The target was NrdI, the class Ib ribonucleoside-diphosphate reductase assembly flavoprotein from Lactobacillales, with this sequence: MKILYLSISGNTRAFAKHIAEYAENQHADNPEMPGISLKEIHENSPFEKESEPFFTFVPTYLDGGNGLDNGDTEILTETLREYLEYEENHTLCLGVVGSGNKNFNNQYCLTAKQYARKFGFPFLADYELRGTPTDVANVYAILAKTFSAYNAK

The starting binder was a helical minibinder of 91 residues: SDAARRARLRRQLNHLREMLARGLAELREMRDNAPNIDRARLEELIRRAEALLRATSDPNLSQEAMQRFIEQVAQLVNEIAQFLREQRAKQ

Here is the predicted structure of the unmutated complex.
């Protein structure tokens, strides 16, 4: 499986690294369990047309709004959105995983939900901050199931 | 362009500086008013927040420096938010 992610505070990078390590261990024990490859998208990343399906991980950063209306404006994560727009890369995205901080109330994971609505791919899972080992296992199971369903088509 | 990228990075850093300034104000309020807090860690977070706000006020930061500061400020905002949540739960 492939994950494209953007990280602002390092939390998304840490979670992506942990789930890729978890996937490596799962695959070593059972070759039917897929591994994970990572691609970090940042301000200096070259924009490339993707050639295989992927999942995207995005943290939540918004300006304005209260999470209940159209006033919630994406900030900081624009480069990932632009990458997904580039050459229709979003059409290869099987879904989005959001992260947030529950101290931001109704805006928790709202950026990922905005991406899901904009591009038409599902919002698959969430985790808080760096995530827990339980979060890693649960998100892996959701991604592996989604990937298996895609491949069965 | 380099100019458009630089402007975006400055705007992103400014958003994070605003979030950090709000977190700093909450830490100062807690220092002045709340009993039963971890004062050593609170003072550490205040010092770090003040230092990052000073360092990021420079209008002549390189793009590489702004990218590094964006990560550092975003991380400290999360540390402060977590600390405030933990201390408020002790009420």
């Amino acid at each position: 499986m492939k994950i494209l992610y953007l990280s602002i505070s390092g939390n998304t990078r840490a979670f992506a690294k942990h789930i890729a390590e978890y996937a490596e261990n799962q695959h070593a024990d059972n070759p039917e369990m897929p591994g994970i490859s990572l691609k970090e998208i940042h301000e200096n990343s070259p924009f490339e047309k993707e050639s295989e399906p992927f999942f995207t991980f995005v943290p939540t950063y918004l300006d304005g709004g209260n999470g209940l209306d159209n006033g919630d404006t994406e900030i900081l994560t624009e480069t990932l959105r632009e990458y997904l727009e580039y050459e229709e890369n979003h059409t290869l995205c099987l879904g989005v995983v959001g992260s947030g901080n529950k101290n931001f109330n109704n805006q928790y994971c709202l950026t990922a939900k905005q991406y899901a609505r904009k591009f038409g791919f599902p919002f698959l899972a969430d985790y808080e901050l760096r995530g827990t080992p339980t979060d890693v296992a649960n998100v892996y199971a959701i991604l592996a199931k989604t990937f298996s369903a895609y491949n069965a088509k | 362009s380099d100019a458009a990228r630089r402007a975006r990075l400055r705007r992103q850093l400014n958003h994070l500086r605003e979030m950090l300034a709000r977190g700093l104000a909450e830490l100062r309020e807690m220092r002045d008013n709340a009993p039963n807090i971890d004062r050593a860690r609170l003072e550490e977070l205040i010092r770090r927040a003040e230092a990052l706000l000073r360092a990021t006020s420079d209008p002549n930061l390189s793009q590489e420096a702004m990218q590094r500061f964006i990560e550092q400020v975003a991380q400290l905002v999360n540390e402060i938010a977590q600390f405030l949540r933990e201390q408020r739960a002790k009420q």

The site lay largely on target loops and nearby helices. Binder helix 1 faced the target's acidic E43, E78 and E82 and its hydrophobic I75 and L76. Binder helix 3 ran past the target's I8, S9 and R13 toward N103 and E128. All structures, and all judgments of whether binding rose, fell or held steady, were computed rather than measured.

## Mutant 1: R5→A

Binder R5, on helix 1, rested against target E43, and R5→A cut its side chain back to a methyl group. In this variant, the predicted interaction with the target was weakened. A5 made no lasting contact, which suggests that this position needed a longer side chain to reach E43. R5 was kept.

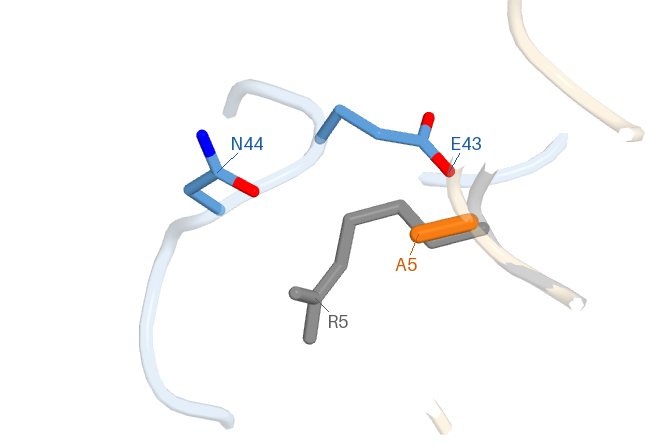
Binder R5→A near target E43 and N44, with the old side chain in gray, the new one in orange and target residues in blue. These views use one predicted model apiece and draw its polar contacts as dashes; the description keeps to bonds found in a majority of the models.

## Mutant 2: Q82→S

Binder Q82, on helix 3, only grazed target N103 and L129 and was replaced with the shorter serine. Q82→S seemed to leave predicted affinity intact. S82 still brushed L129, and the glutamine had probably contributed little at this edge of the interface. With nothing gained, the starting design remained the best design so far.

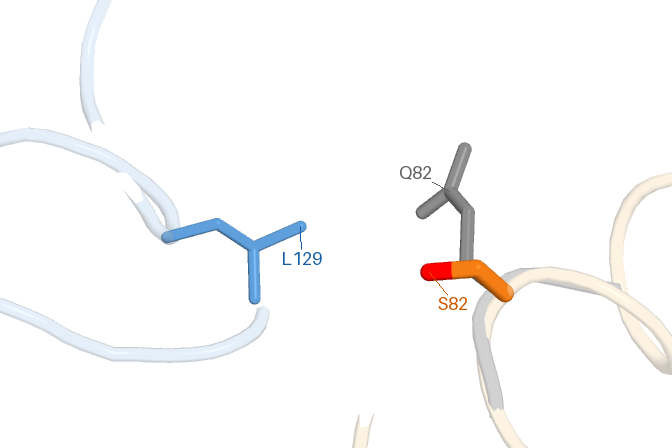
Binder Q82→S beside target L129.

## Mutant 3: N78→D

Binder N78, on helix 3, formed a hydrogen bond with target S9. N78→D kept its shape but added a negative charge. Taken on its own, the substitution appeared to be binding-neutral in the model. D78 held the bond to S9 and also bonded to target N11. The cost of drawing a charged group out of water may have offset the added contact. N78 stayed.

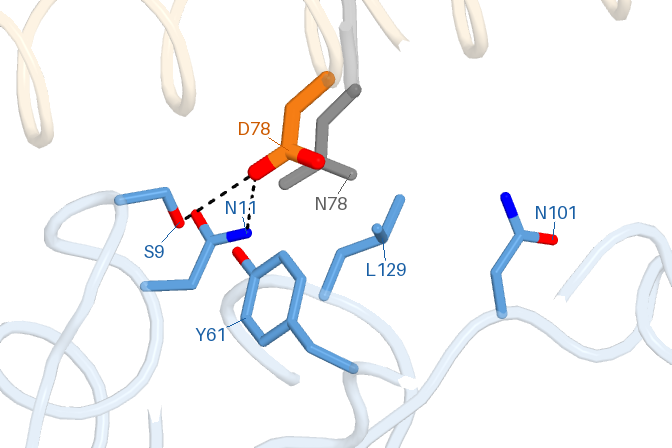
Binder N78→D among target S9, N11, Y61, N101 and L129.

## Mutant 4: R8→Y, E71→W, A81→T and Q82→N

This mutant combined R8→Y on binder helix 1 with E71→W, A81→T and Q82→N on helix 3. R8 had formed salt bridges with target E43 and E82 and a hydrogen bond with T79. Binder E71 had lain against target S9 and paired with R13. Binder A81 had made a backbone hydrogen bond to target N103, while binder Q82 had only skimmed N103 and L129.

In this variant, the predicted interaction was greatly weakened. The binder could not be placed reliably on the target, so its new contacts were unknown. Trading charge pairs for bulky rings on both helices was a plausible cause, but no single substitution could be blamed. None was kept.

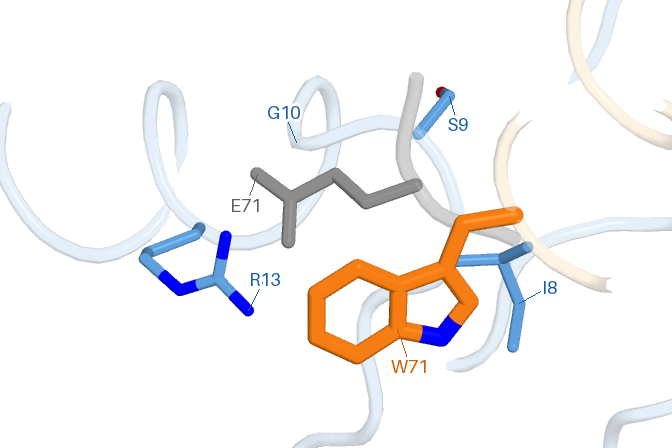
Binder E71→W with target I8, S9, G10 and R13.

## Mutant 5: R85→Q

Binder R85, late in helix 3, formed a salt bridge with target E128 and was exchanged for neutral glutamine. R85→Q seemed to leave computed affinity about where it was. Q85 leaned on target N103 and hydrogen-bonded to it, and binder M19 came against target Y61. Either these contacts made up for the salt bridge, or that bridge had been worth little. The substitution was not carried forward.

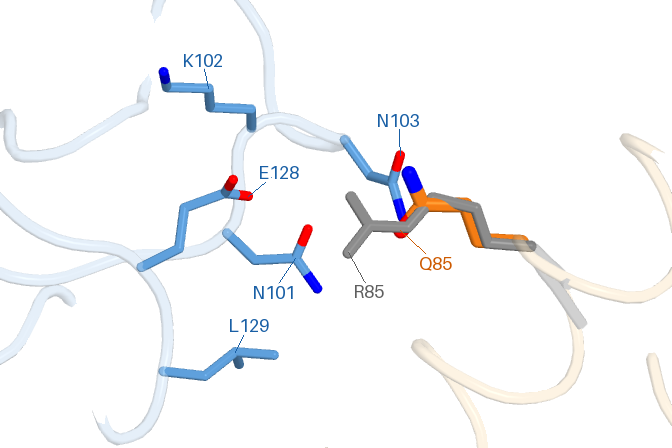
Binder R85→Q near target N101, K102, N103, E128 and L129.

## Mutant 6: R8→M, L9→I, N78→H and R85→L

On binder helix 1, R8→M removed the arginine that engaged target E43, T79 and E82, and L9→I reshaped a side chain touching E43. On helix 3, N78→H replaced the hydrogen-bond partner of target S9, and R85→L removed the charge paired with target E128.

Taken together, these substitutions appeared to disfavor binding strongly in the model, which found no trustworthy arrangement of the complex. This mutant and mutant 4 both lacked R8, hinting that its charge mattered, but R8 was never changed alone. The starting design stayed in place.

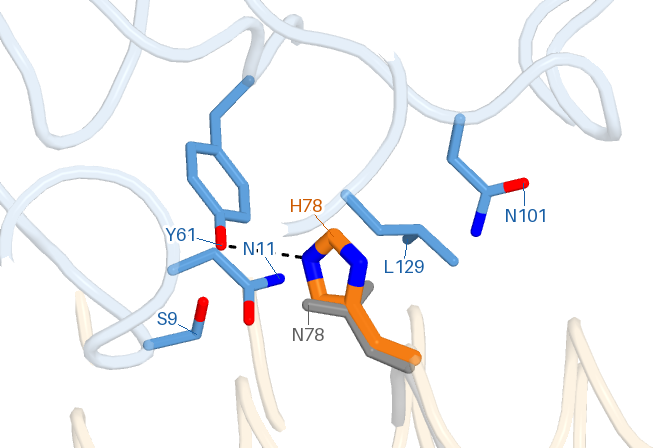
Binder N78→H among target S9, N11, Y61, N101 and L129.

## Mutant 7: I70→R

Binder I70, on helix 3, made only glancing contact with target I8. In the I70→R variant, the predicted interaction with the target was strengthened.

R70 formed a salt bridge with target E43, and binder Q67 now touched and hydrogen-bonded to the same glutamate. Binder R8 gave up its links to E43 and T79 and settled against target E78. The likely gain came from putting a long, positive side chain within reach of an acid that isoleucine could not engage. This became the best design so far, and R70 was carried forward.

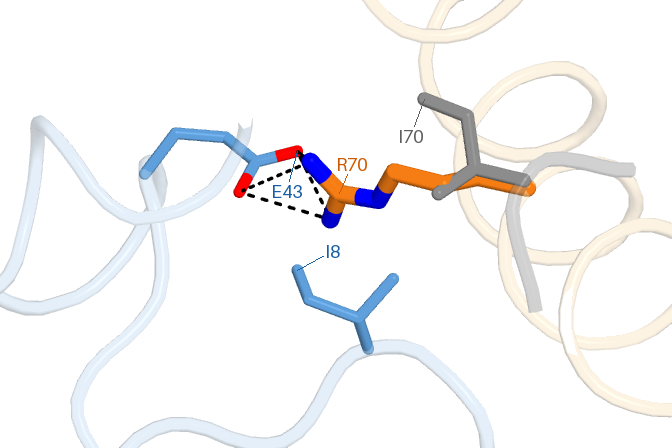
Binder I70→R with target I8 and E43.

## Mutant 8: A74→I

Binder A74, on helix 3, sat against target I8 and S9 and was enlarged to a branched isoleucine. A74→I seemed to diminish predicted affinity.

I74 touched the same residues, but the binder shifted. Its Q67 left target E43, and its E71 no longer lay against target S9. Binder R11 paired with target E78 and binder M19 met target Y61, while binder E18 came close to the like-charged target D63. The space probably suited a small residue, with extra bulk displacing the helix. A74 was retained.

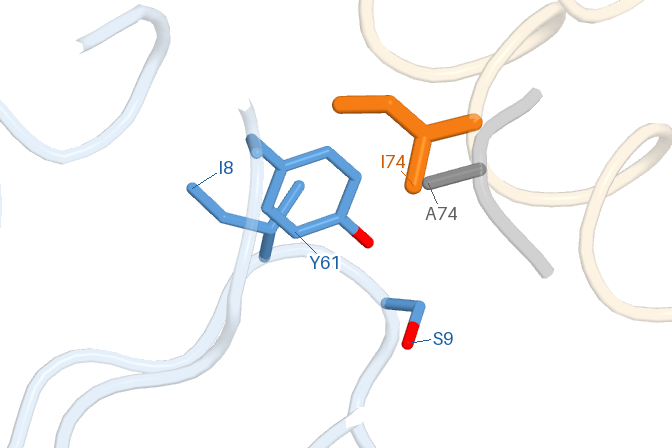
Binder A74→I beside target I8, S9 and Y61.

## Mutant 9: Q12→K

Binder Q12, on helix 1, lay against target L76 and hydrogen-bonded to both the L76 backbone and E78. Taken on its own, Q12→K appeared to disfavor predicted binding by a large margin.

K12 kept the L76 contacts, formed a salt bridge with target E43 and bonded to T79, but it lost the bond to E78. Binder R8 also slipped off E78, and binder Q67 fitted less closely against E43. The new contacts looked favorable and did not readily explain so large a drop, though the glutamine's link to E78 may have been hard to replace. Q12 stayed.

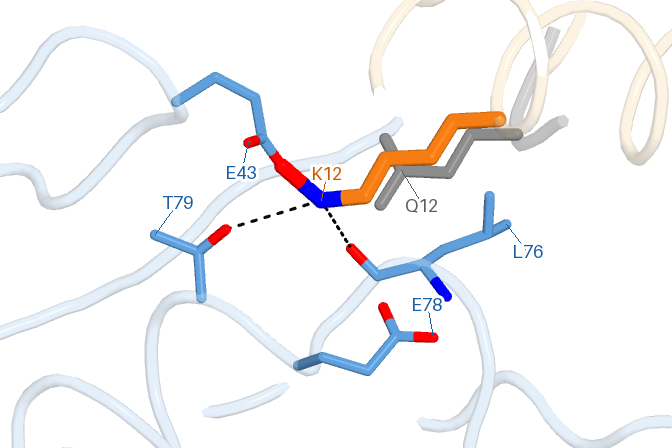
Binder Q12→K among target E43, L76, E78 and T79.

## Mutant 10: R70→H

Binder R70, the salt-bridge partner of target E43, was changed to histidine. In the R70→H variant, the modelled interaction was weakened. H70 merely brushed target I8. Binder Q67 lost its hold on E43 and binder R8 left target E78, although binder M19 gained contact with target Y61. Histidine is shorter than arginine and mostly uncharged at neutral pH, which probably cost it the salt bridge. R70 was kept.

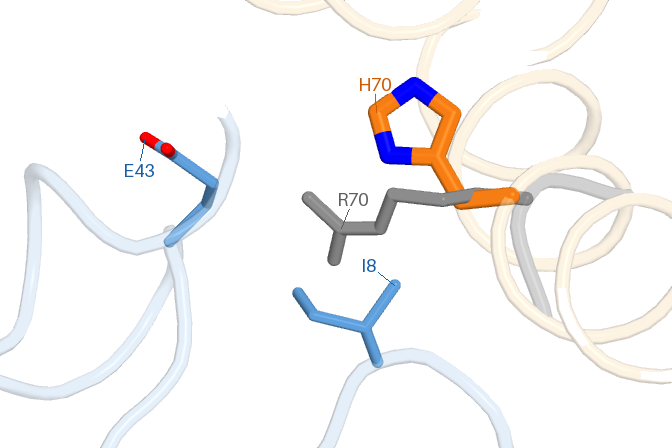
Binder R70→H with target I8 and E43.

## Mutant 11: R70→T

The same arginine, paired with target E43, was next replaced with small, polar threonine. R70→T seemed to diminish computed affinity. T70 scarcely reached target I8, and the interface resembled the starting one: binder R8 returned to target E43 and T79, binder L9 touched E43, and binder Q67 let go. Polarity alone was apparently no substitute for arginine's reach and charge. The best design so far was unchanged.

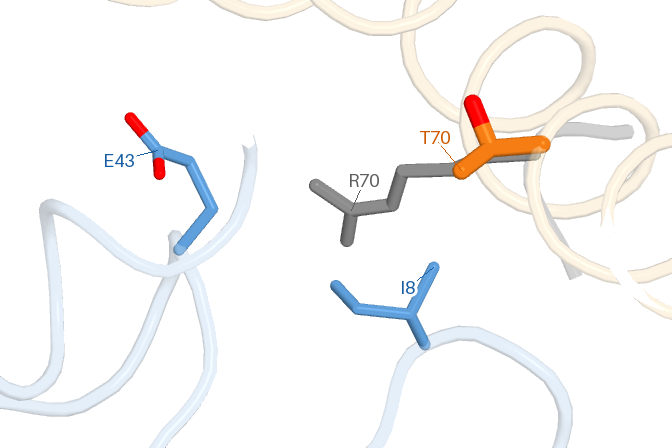
Binder R70→T with target I8 and E43.

## Mutant 12: Q12→I

Q12→I put a hydrophobic side chain in place of the binder glutamine that touched target L76 and bonded to its backbone and to E78. Taken on its own, the substitution appeared to disfavor binding sharply in the prediction.

I12 still touched L76 but made neither hydrogen bond. Binder R8 and Q67 lost their close fit against target E78 and E43, while binder R5 and L9 met target N44 and E43, respectively. Binder R70 also drew near the positive target R13. Both lysine and isoleucine had lost the bond to E78, suggesting that glutamine helped position helix 1 through it. Q12 was again retained.

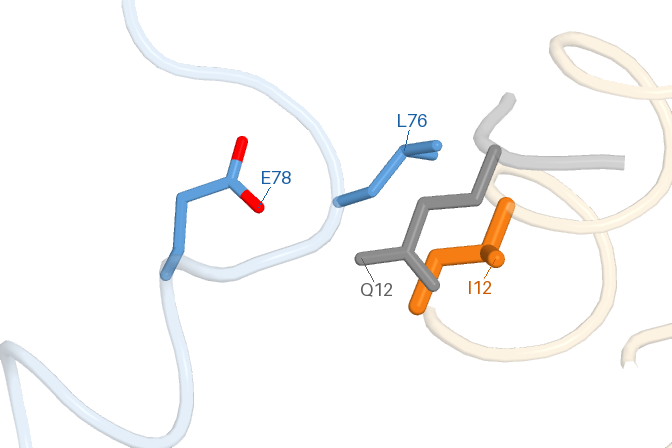
Binder Q12→I beside target L76 and E78.

## Mutant 13: Q82→A

In the best design so far, binder Q82 only grazed target L129. In the Q82→A variant, the predicted interaction was preserved. A82 had no persistent contact, and binder R85 came to rest on target N103. As with serine, shortening this side chain made little difference, so the position was probably peripheral. The substitution was not adopted.

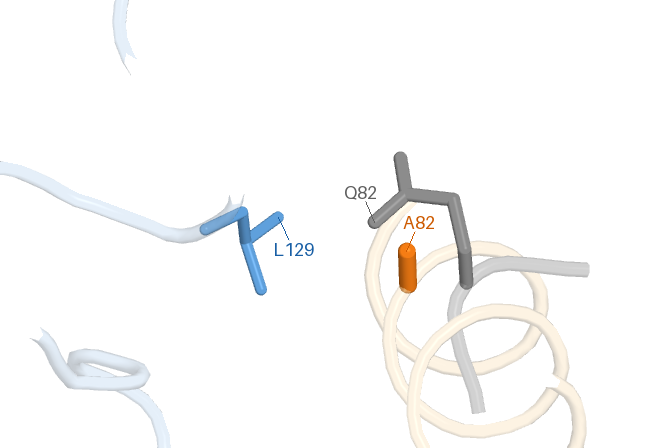
Binder Q82→A beside target L129.

## Mutant 14: R5→Y

Binder R5, still lying against target E43, was replaced with aromatic tyrosine. R5→Y seemed to diminish predicted affinity.

Y5 touched target E43 and N44, and hydrogen bonds returned between binder R8 and target T79 and between binder A81 and target N103. However, binder Q67 lost E43 and R8 came off target E78. The rigid ring may have disturbed the arrangement around E43 more than its own contacts could repay. R5 stayed.

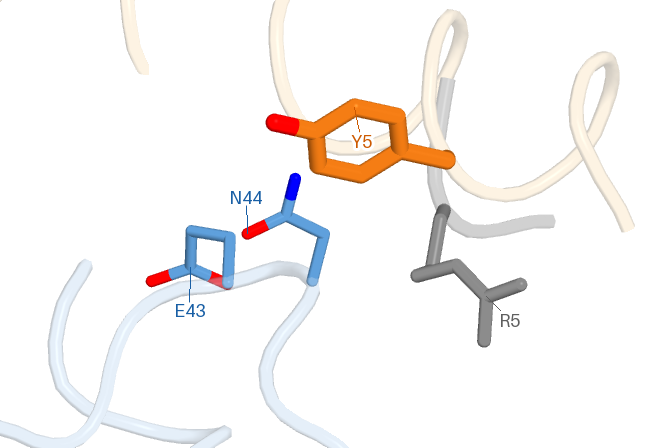
Binder R5→Y near target E43 and N44.

## Mutant 15: H15→F

Binder H15, on helix 1, rested on target I75. Taken on its own, H15→F appeared to favor binding in the model. F15 kept the I75 contact and extended to target L76 and D63. Its larger, nonpolar ring probably covered the hydrophobic I75 and L76 better, with no ring nitrogens needing hydrogen-bond partners. F15 joined R70 in the best design so far.

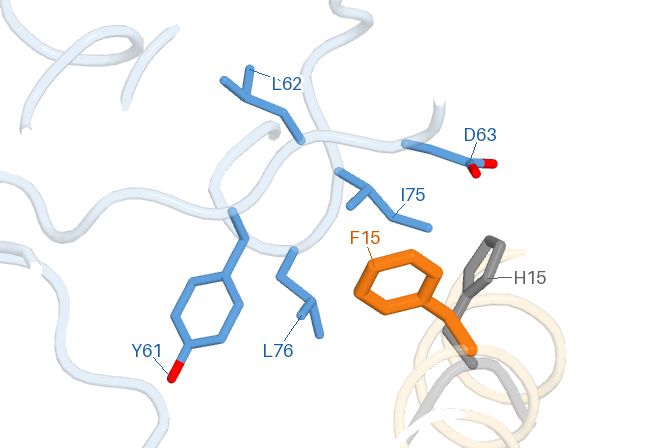
Binder H15→F among target Y61, L62, D63, I75 and L76.

## Mutant 16: L9→F, R11→V, L16→A and R70→L

This mutant carried L9→F, R11→V and L16→A on binder helix 1 and R70→L on helix 3. In the best design so far, L9 skimmed target E43, R11 formed a salt bridge with target E78, and L16 lay against target L76. R70 paired with E43 and also touched L76.

In this variant, the computed interaction was greatly weakened. F9 settled against E43 and binder M19 against target Y61, but both salt bridges were gone. V11 only brushed target I75, L70 hardly reached target I8 and L76, and A16 made no stable contact. Losing R70 probably contributed, given the single substitutions there, but the share of each change was unknown. All were discarded.

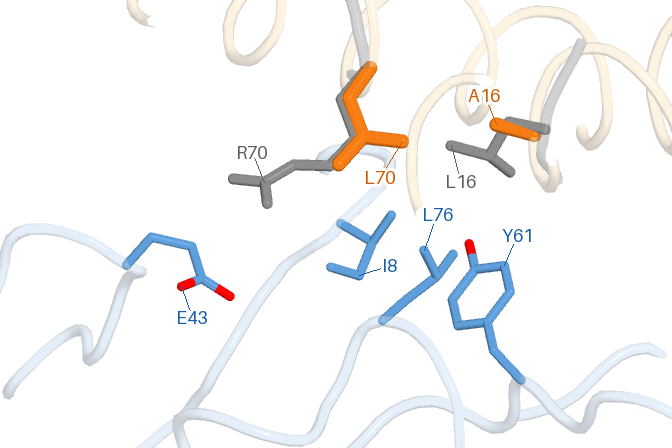
Binder R70→L and L16→A with target I8, E43, Y61 and L76.

## Mutant 17: A4→V, R5→L, S57→A and Q67→M

A4→V on binder helix 1 and S57→A on helix 2 altered residues with no regular target contact. R5→L changed a residue lying against target E43, and Q67→M, on helix 3, changed one that both touched and hydrogen-bonded to E43. Together, these substitutions seemed to enhance predicted affinity.

V4 and A57 remained out of steady contact, and L5 still reached E43. M67 gave up the hydrogen bond but spread along target H42, E43 and N44. Binder L9 also closed on E43, and binder R70 on target I8. The fit of flexible methionine along this loop was a plausible reason for the gain, though no mutant isolated it. All four substitutions were kept.

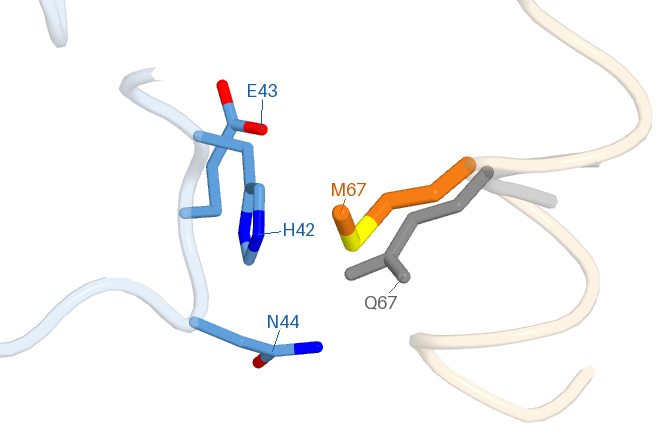
Binder Q67→M beside target H42, E43 and N44.

## The final design

Mutant 17 was the best overall, with predicted binding far better than that of the starting design. It carried A4→V, R5→L, H15→F, S57→A, Q67→M and I70→R.

Its sequence was: SDAVLRARLRRQLNFLREMLARGLAELREMRDNAPNIDRARLEELIRRAEALLRATADPNLSQEAMMRFREQVAQLVNEIAQFLREQRAKQ

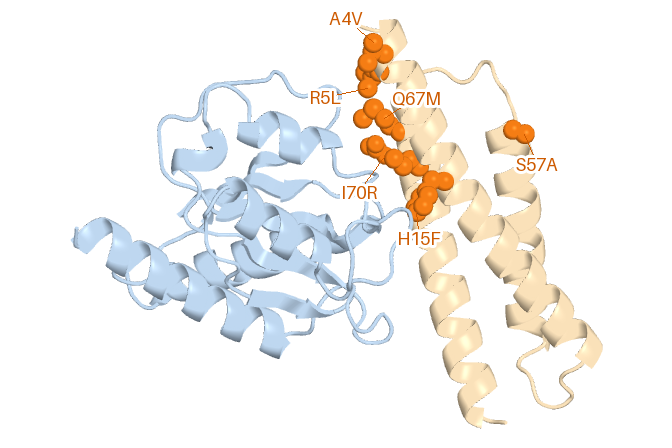
The whole final complex, with the target in pale blue, the binder in pale orange and side chains that differ from the start as orange spheres.

## What this target wants from a binder

On binder helix 3, the predictions favored arginine at 70 to pair with target E43, where isoleucine, histidine and threonine all did less well. They preferred small alanine to isoleucine at 74, against target I8 and S9. Methionine at 67 suited the target loop from H42 to N44, though it was tested only in combination. Binder E71 paired with target R13, and either asparagine or aspartate at 78 could bond to target S9. Positions 82 and 85 tolerated the single substitutions tried.

On binder helix 1, the predictions favored glutamine at 12, touching target L76 and bonding to E78, and phenylalanine at 15, covering I75 and L76. Position 5 appeared to need a nonaromatic side chain long enough to reach E43, such as arginine or leucine. Binder R8 and R11 paired with target E82 and E78, and binder L9 and L16 lay against target E43 and L76, though none of these was tested alone.

The predictions argued against replacing Q12, removing the charge at 70, crowding position 74, or stripping several charge pairs at once. Added contacts did not reliably improve predicted binding, especially when they came at the expense of those already made with target E43 and E78.